The target was Endonuclease V, a bacterial enzyme that cuts DNA near deaminated bases. Its site consisted mostly of loops, bordered by helix and strand residues, and mixed lysines and arginines with a few hydrophobic side chains.

Target sequence: MIAALDVHYTDTAAQAAAIVFKEWQSEEPIASRTATEEPVAAYEPGKFYRRELSPLLRVITQIGFDVHTYVIDGYCHLSRDLTPGLGAYLHRSLTQPAVIVGVAKNRYRDSEHAVEVFRANSKRPLFVTAIGIEYNVAAQHIQSMAGQFRIPKMLKAADGLARGLK

Starting minibinder, 78 residues: MKTIKQQLREMAEYLAKKYPQAEETKQEVLKLLEASPGDTISKVDAHDAIELLKSFVDHNVLDFAIKKESRAFLEGLE

Backbone model:
């Protein structure tokens, strides 16, 4: 299985979502999961991805399928020298090994290492990184995903579910 | 009645007036809007403009009320 993951924050909650699907080209999920936590007040906000990581790991325990690949909103590594991003922290934290594909919507300043993917007739790329698979192979998978817009349908579904949208 | 293009332009200008760090986001949104003549915008360009604004709102420290209202507004355009 493949799972697209996302987290959304309000004043009162960190909500993680997982959208589970069989194939990269799937038009519909086979399952969806959510997990909610109280927000963590970070002593050093933004540096260690700790706010995102805890709710992501919680929702992963709720999936109930063997997942070979997780797709996240963000980078696996922030630079060519392997400065860790959310994807690297997630990969280190998994009890069952899996491929991580990072799909960022915006370029992180010096992130020339990511593969740019243009979908539909969008003028803006997605920025693809990966762990456990070649970047170009991950990029081809992201290119192939269902949807008529820059953001793949299954990733948009994960974002919407995390926000409490149906 | 305001078109989606007018609403996107106004939102980008509003955020950049309130937050200097939104200036780059505003310029990227305006670039998408100017790709089409008059009040027209393609569904793909509108989707991209909405996502640019949502990304700014989600990834920056904003006044709570402005963050909440901006999120609701952008979700309503989808």
């Amino acid at each position: 299985m493949i799972a697209a993951l996302d987290v959304h924050y309000t004043d009162t909650a960190a909500q993680a979502a997982a959208i589970v699907f069989k194939e990269w080209q799937s038009e519909e999920p086979i399952a969806s999961r959510t997990a909610t936590e109280e927000p963590v007040a970070a002593y050093e906000p933004g540096k260690f991805y700790r706010r995102e990581l805890s709710p992501l790991l919680r929702v992963i325990t709720q999936i109930g399928f063997d997942v070979h690949t997780y797709v996240i909103d963000g980078y696996c590594h922030l630079s060519r020298d392997l400065t860790p991003g959310l994807g690297a922290y997630l990969h280190r934290s998994l009890t069952q090994p899996a491929v991580i594909v990072g799909v960022a919507k915006n370029r992180y300043r010096d992130s020339e290492h990511a593969v740019e993917v243009f979908r539909a007739n969008s003028k803006r790329p997605l920025f693809v990184t990966a762990i456990g698979i070649e970047y170009n192979v991950a990029a081809q998978h992201i290119q192939s995903m269902a949807g008529q817009f820059r953001i793949p349908k299954m990733l948009k579904a994960a974002d919407g579910l995390a926000r409490g949208l149906k | 009645m305001k078109t989606i293009k007018q609403q996107l332009r106004e939102m980008a200008e509003y955020l950049a007036k309130k937050y200097p760090q939104a200036e780059e986001t505003k310029q990227e949104v305006l670039k998408l809007l100017e790709a089409s003549p008059g009040d027209t915008i393609s569904k793909v360009d509108a989707h991209d403009a909405i996502e640019l604004l949502k990304s700014f709102v989600d990834h920056n420290v904003l006044d709570f009320a402005i963050k909440k209202e901006s999120r609701a507004f952008l979700e309503g355009l989808e």

All structures and binding changes described here were computed, not measured. The binder met the site mainly through helix 3, with further contacts from helices 2 and 4. Each candidate was made from, and compared with, the best design so far, called the working design.

The first candidate combined D48T and F64R. On helix 3, binder D48 had hydrogen-bonded to target S122, rested against R124 and R150, and formed a salt bridge with R150. On helix 4, binder F64 had lain against target D11. For this variant, expected binding was far weaker than the working design's. No reliable bound arrangement emerged. Losing the aspartate's charge was a plausible cause, though its effect could not be separated from that of F64R.

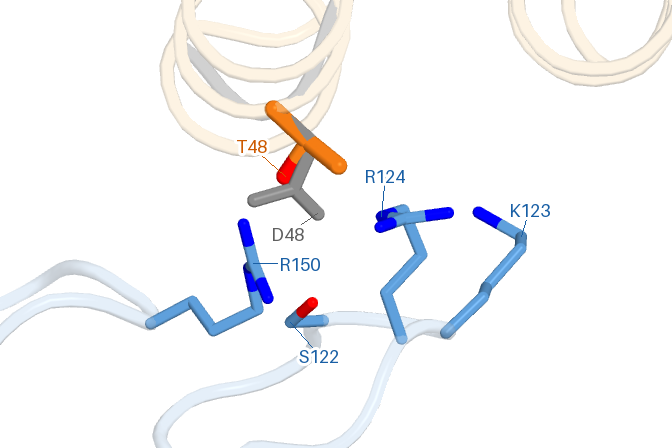
D48T is overlaid on the earlier pose, with the old side chain gray, the new one orange, and target S122, K123, R124 and R150 blue. Only one of the repeated predictions is pictured each time, with dashes for its possible hydrogen bonds; some don't hold up in repeat predictions, and the text doesn't count them.

L32A shortened a leucine on binder helix 2 that had only grazed target R124. The likely effect was that binding got much weaker. The binder could not be placed with confidence. So slight a contact did not explain the loss; the leucine may have supported the binder's own helix packing.

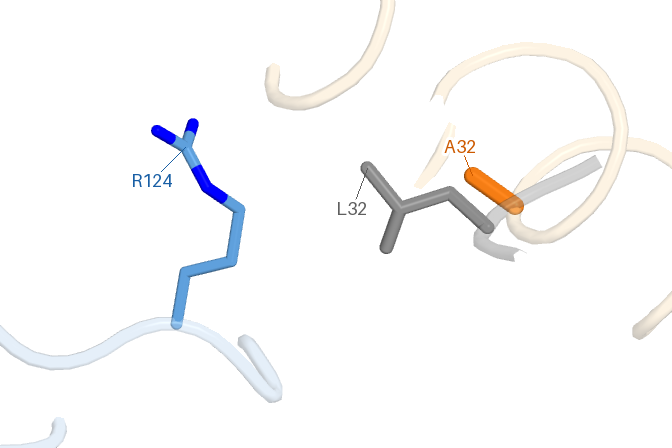
L32A is shown beside target R124.

D45W replaced a helix 3 aspartate that had formed a salt bridge with target K123. As modeled, it appeared to impair binding severely. W45 lay against K123 and hydrogen-bonded to the backbone of target N121, and binder V44 and D48 gained packing on the same loop. However, the salt bridges from binder E28 to target R124 and binder D48 to target R150 disappeared, as did binder H47's contact with target I151. The new packing probably could not repay the lost charge pairs.

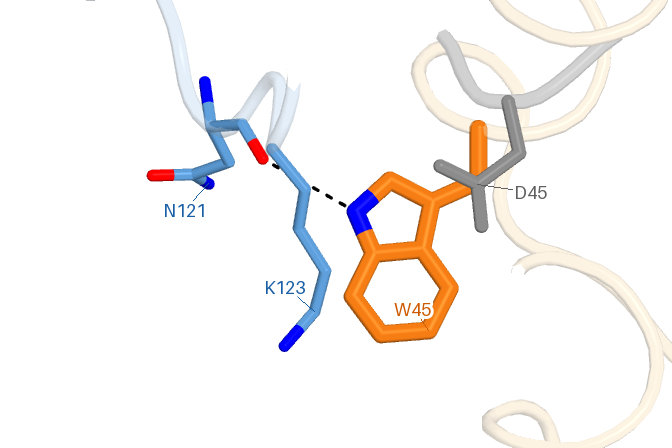
D45W is shown with target N121 and K123.

D48S changed only the binder aspartate that had engaged target S122, R124 and R150. In this mutant, predicted binding was greatly diminished. The complex had no dependable geometry. Serine can hydrogen-bond but is shorter and uncharged, which suggested that a hydroxyl could not stand in for the carboxylate beside R150.

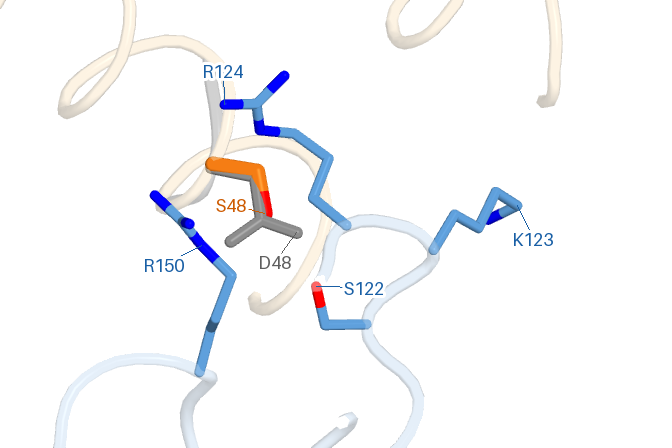
D48S is overlaid on the earlier pose among target S122, K123, R124 and R150.

L32V came with L52M. Binder L32 had brushed target R124, while L52, on helix 3, had packed against it. Binding of this variant was expected to be weaker than the working design's. Both replacements kept those contacts, but binder D45 lost its salt bridge to target K123. Altered side-chain shapes may have shifted the helices, with neither substitution singled out.

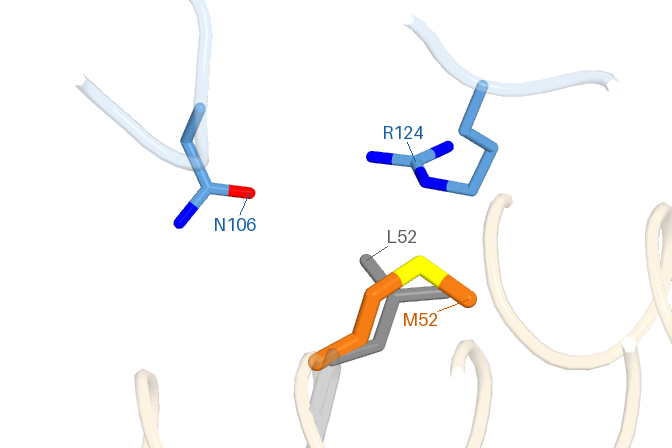
L52M is shown with target N106 and R124.

The next candidate paired L52E with R71T. Binder L52 had leaned on target R124. Binder R71, on helix 4, had packed against target H8 and hydrogen-bonded to the Y9 backbone, close to the like charge of R163. The likely effect was that binding got neither stronger nor weaker, and the starting sequence remained the working design. E52 formed a salt bridge with R124, T71 scarcely reached R163, and binder F64 picked up target T10. Better charge matching may have offset the lost strand contacts.

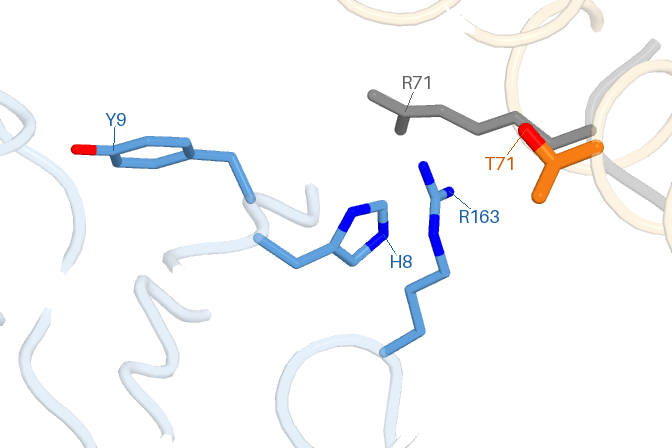
R71T is shown with target H8, Y9 and R163.

D48M put a flexible, nonpolar side chain where the binder's aspartate had bonded to target S122 and R150. In the model, it appeared to impair binding heavily. No trustworthy placement was found. Together with the serine result, this suggested that the position needed a negative charge, for which neither polarity nor hydrophobic bulk was a substitute.

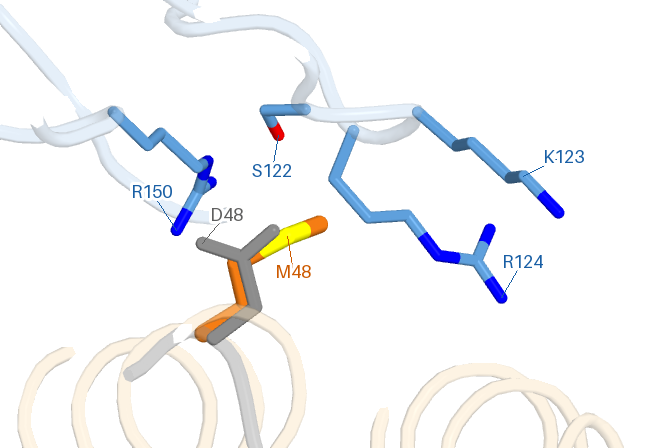
D48M is shown among target S122, K123, R124 and R150.

A35G and S55D were made together. Binder A35, on helix 2, had lightly touched target K123, and S55, on helix 3, had hydrogen-bonded to target N106. This mutant's predicted binding was enhanced, and it became the working design. G35 made no persistent contact and D55 only skimmed N106, so the contacts did not explain the gain. Extra negative charge facing a basic site may have helped at longer range.

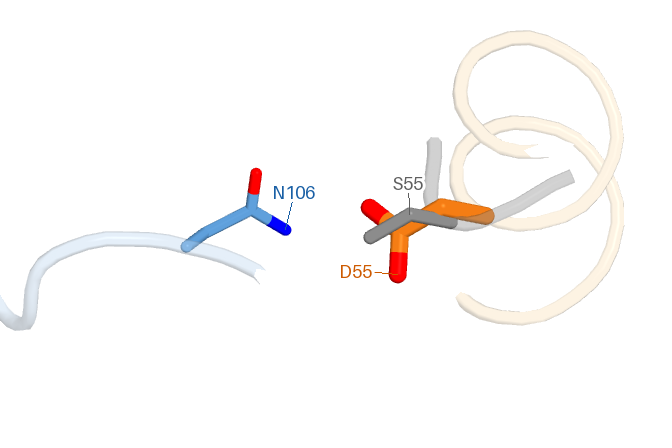
S55D is shown beside target N106.

G35A, restoring the original alanine, was combined with E75Q. Binder G35 had lacked a steady partner, while E75, on helix 4, had rested on target L165. For this variant, expected binding was stronger than the working design's. It was carried forward, leaving S55D and E75Q as the differences from the start. A35 again grazed target K123, and Q75 still lay against L165. Alanine generally stabilizes a helix better than glycine, and a neutral amide may suit a leucine neighbor better than a charge does; either could have contributed.

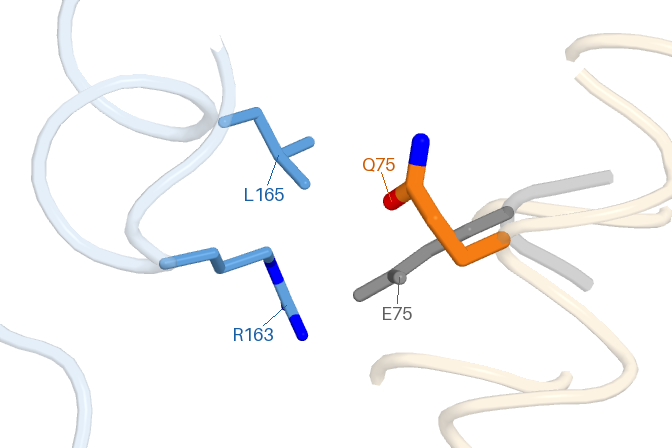
E75Q is shown with target R163 and L165.

K43R replaced a helix 3 lysine in marginal contact with target F149. The predicted effect was that binding got weaker. R43 packed against F149 and hydrogen-bonded to target Q148, but binder V44 lost its packing on F149 and binder D48 its packing on target R150. The larger side chain seemed to gain contacts at its neighbors' expense.

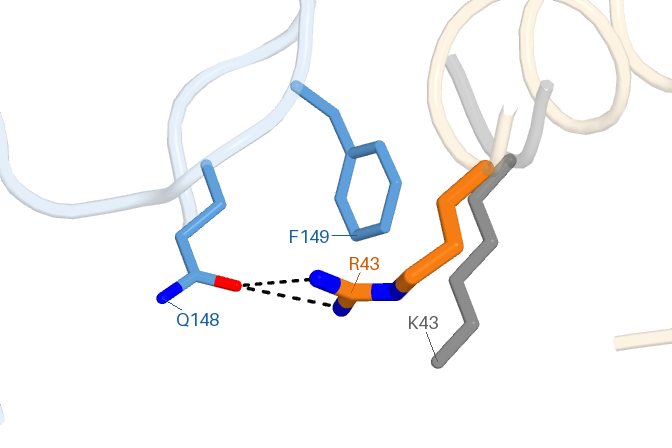
K43R is shown with target Q148 and F149.

E28L and A35V both altered helix 2. Binder E28 had formed a salt bridge with target R124, and A35 had just reached target K123. The modeled pair appeared to impair binding sharply. L28 found no lasting partner, although V35 packed against K123 and binder K43 against target F149. Binder V44 lost F149, and binder E51 lost both its salt bridge to target K105 and its contact with I151. Removing the acid, adding bulk, or both may have unseated helix 3.

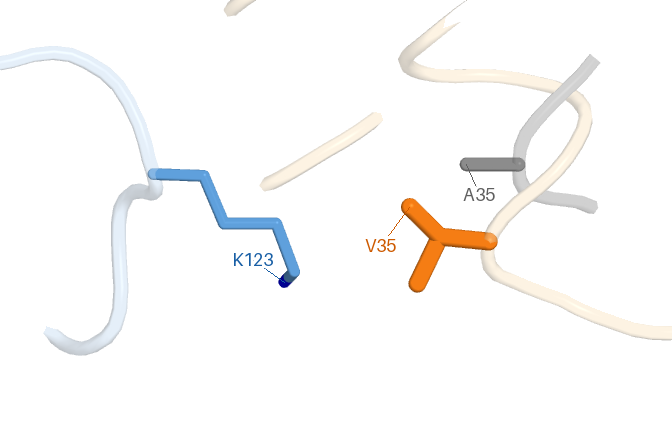
A35V is shown beside target K123.

H47Q changed a helix 3 histidine that had lain against target F149. Computed binding of the mutant was enhanced, and it became the working design. Q47 kept the F149 contact while binder V44 lost its own, so the contacts offered no clear explanation. A flexible amide may simply have fitted beside the aromatic ring more easily.

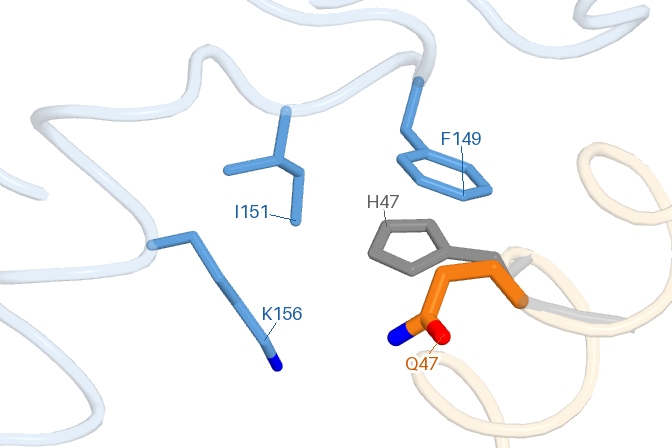
H47Q is shown with target F149, I151 and K156.

V44Y was paired with E51N, both on helix 3. Binder V44 had sat against target S122, while E51 had formed salt bridges with target K105 and K156 and packed against I151. This variant was expected to bind far more weakly than the working design. Its position on the target was uncertain. Tyrosine may have crowded the loop, and the shorter, neutral asparagine could not supply salt bridges, but the two effects were not separated.

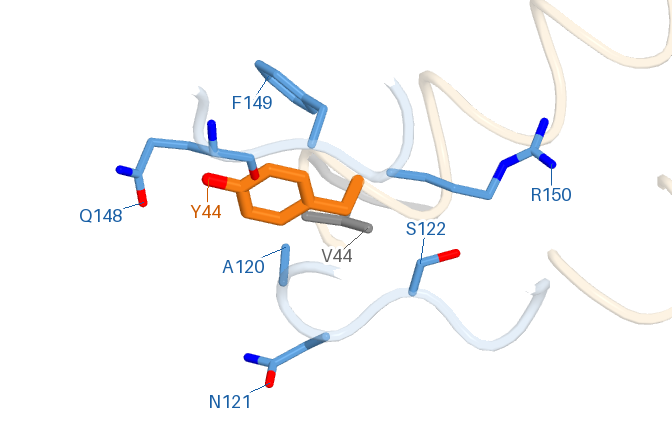
V44Y is overlaid on the earlier pose near target N121, S122, F149 and R150.

V44R came with D55T. Binder V44 had packed against target S122, and D55, in the current working design, had hydrogen-bonded to target N106. The likely effect was that binding got much weaker. No well-defined complex resulted. Adding a bulky positive residue while removing an acid probably suited this basic surface poorly, though the share of each was unknown.

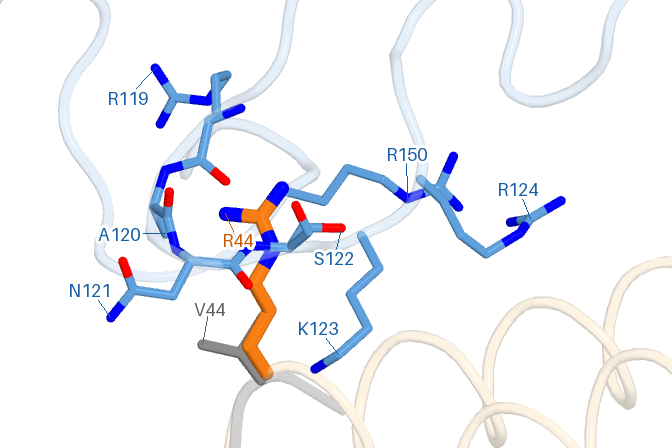
V44R is overlaid on the earlier pose near target R119, S122, K123, R124 and R150.

A35D was combined with K54L. Binder A35 had by then settled against target K123, and K54, on helix 3, had sat near the like charges of target K156 and R163. As modeled, the pair appeared to impair binding. D35 formed a salt bridge with K123, and L54 made no stable contact. Target R150 paired with binder E51 instead of D48, which also lost its packing there, and binder E28 lost its bridge to target R124. The rearranged charge pairs were presumably worth less than the originals.

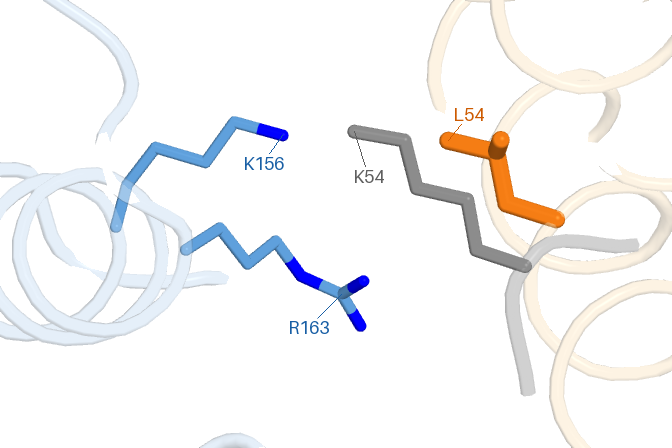
K54L is shown with target K156 and R163.

The best design overall carried H47Q, S55D and E75Q. Its interface was modeled with confidence, and its predicted binding was far stronger than that of the start.

Final sequence: MKTIKQQLREMAEYLAKKYPQAEETKQEVLKLLEASPGDTISKVDAQDAIELLKDFVDHNVLDFAIKKESRAFLQGLE

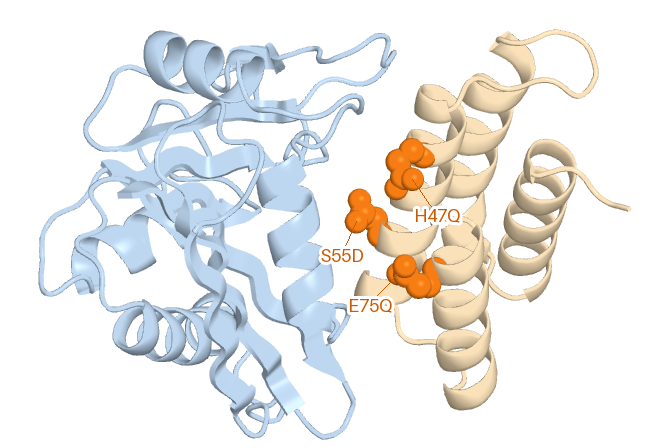
The final complex is shown with the target pale blue, the binder pale orange, and the side chains that differ from the start as orange spheres.

The predictions favored an acidic binder face centered on helix 3. The clearest requirements were aspartate at binder position 48, facing target S122 and R150, and aspartate rather than a bulky aromatic at 45, facing target K123. Binder E28, paired with target R124, and binder E51, between target K105 and K156, also seemed worth keeping, although each was changed only alongside another residue. Binder D58 and E78 paired with target R163 and K156, respectively, but were never varied.

Around those acids, the favored binder had glutamine at 47 against target F149 and, on less direct evidence, glutamine at 75 against target L165 and aspartate at 55 beside target N106. It retained leucine at 32, probably for its own fold, and compact side chains at 35 and 44. The predictions disfavored candidates that removed the central acids, brought bulk against the target's N121–R124 loop, or gained a new contact by disturbing established ones.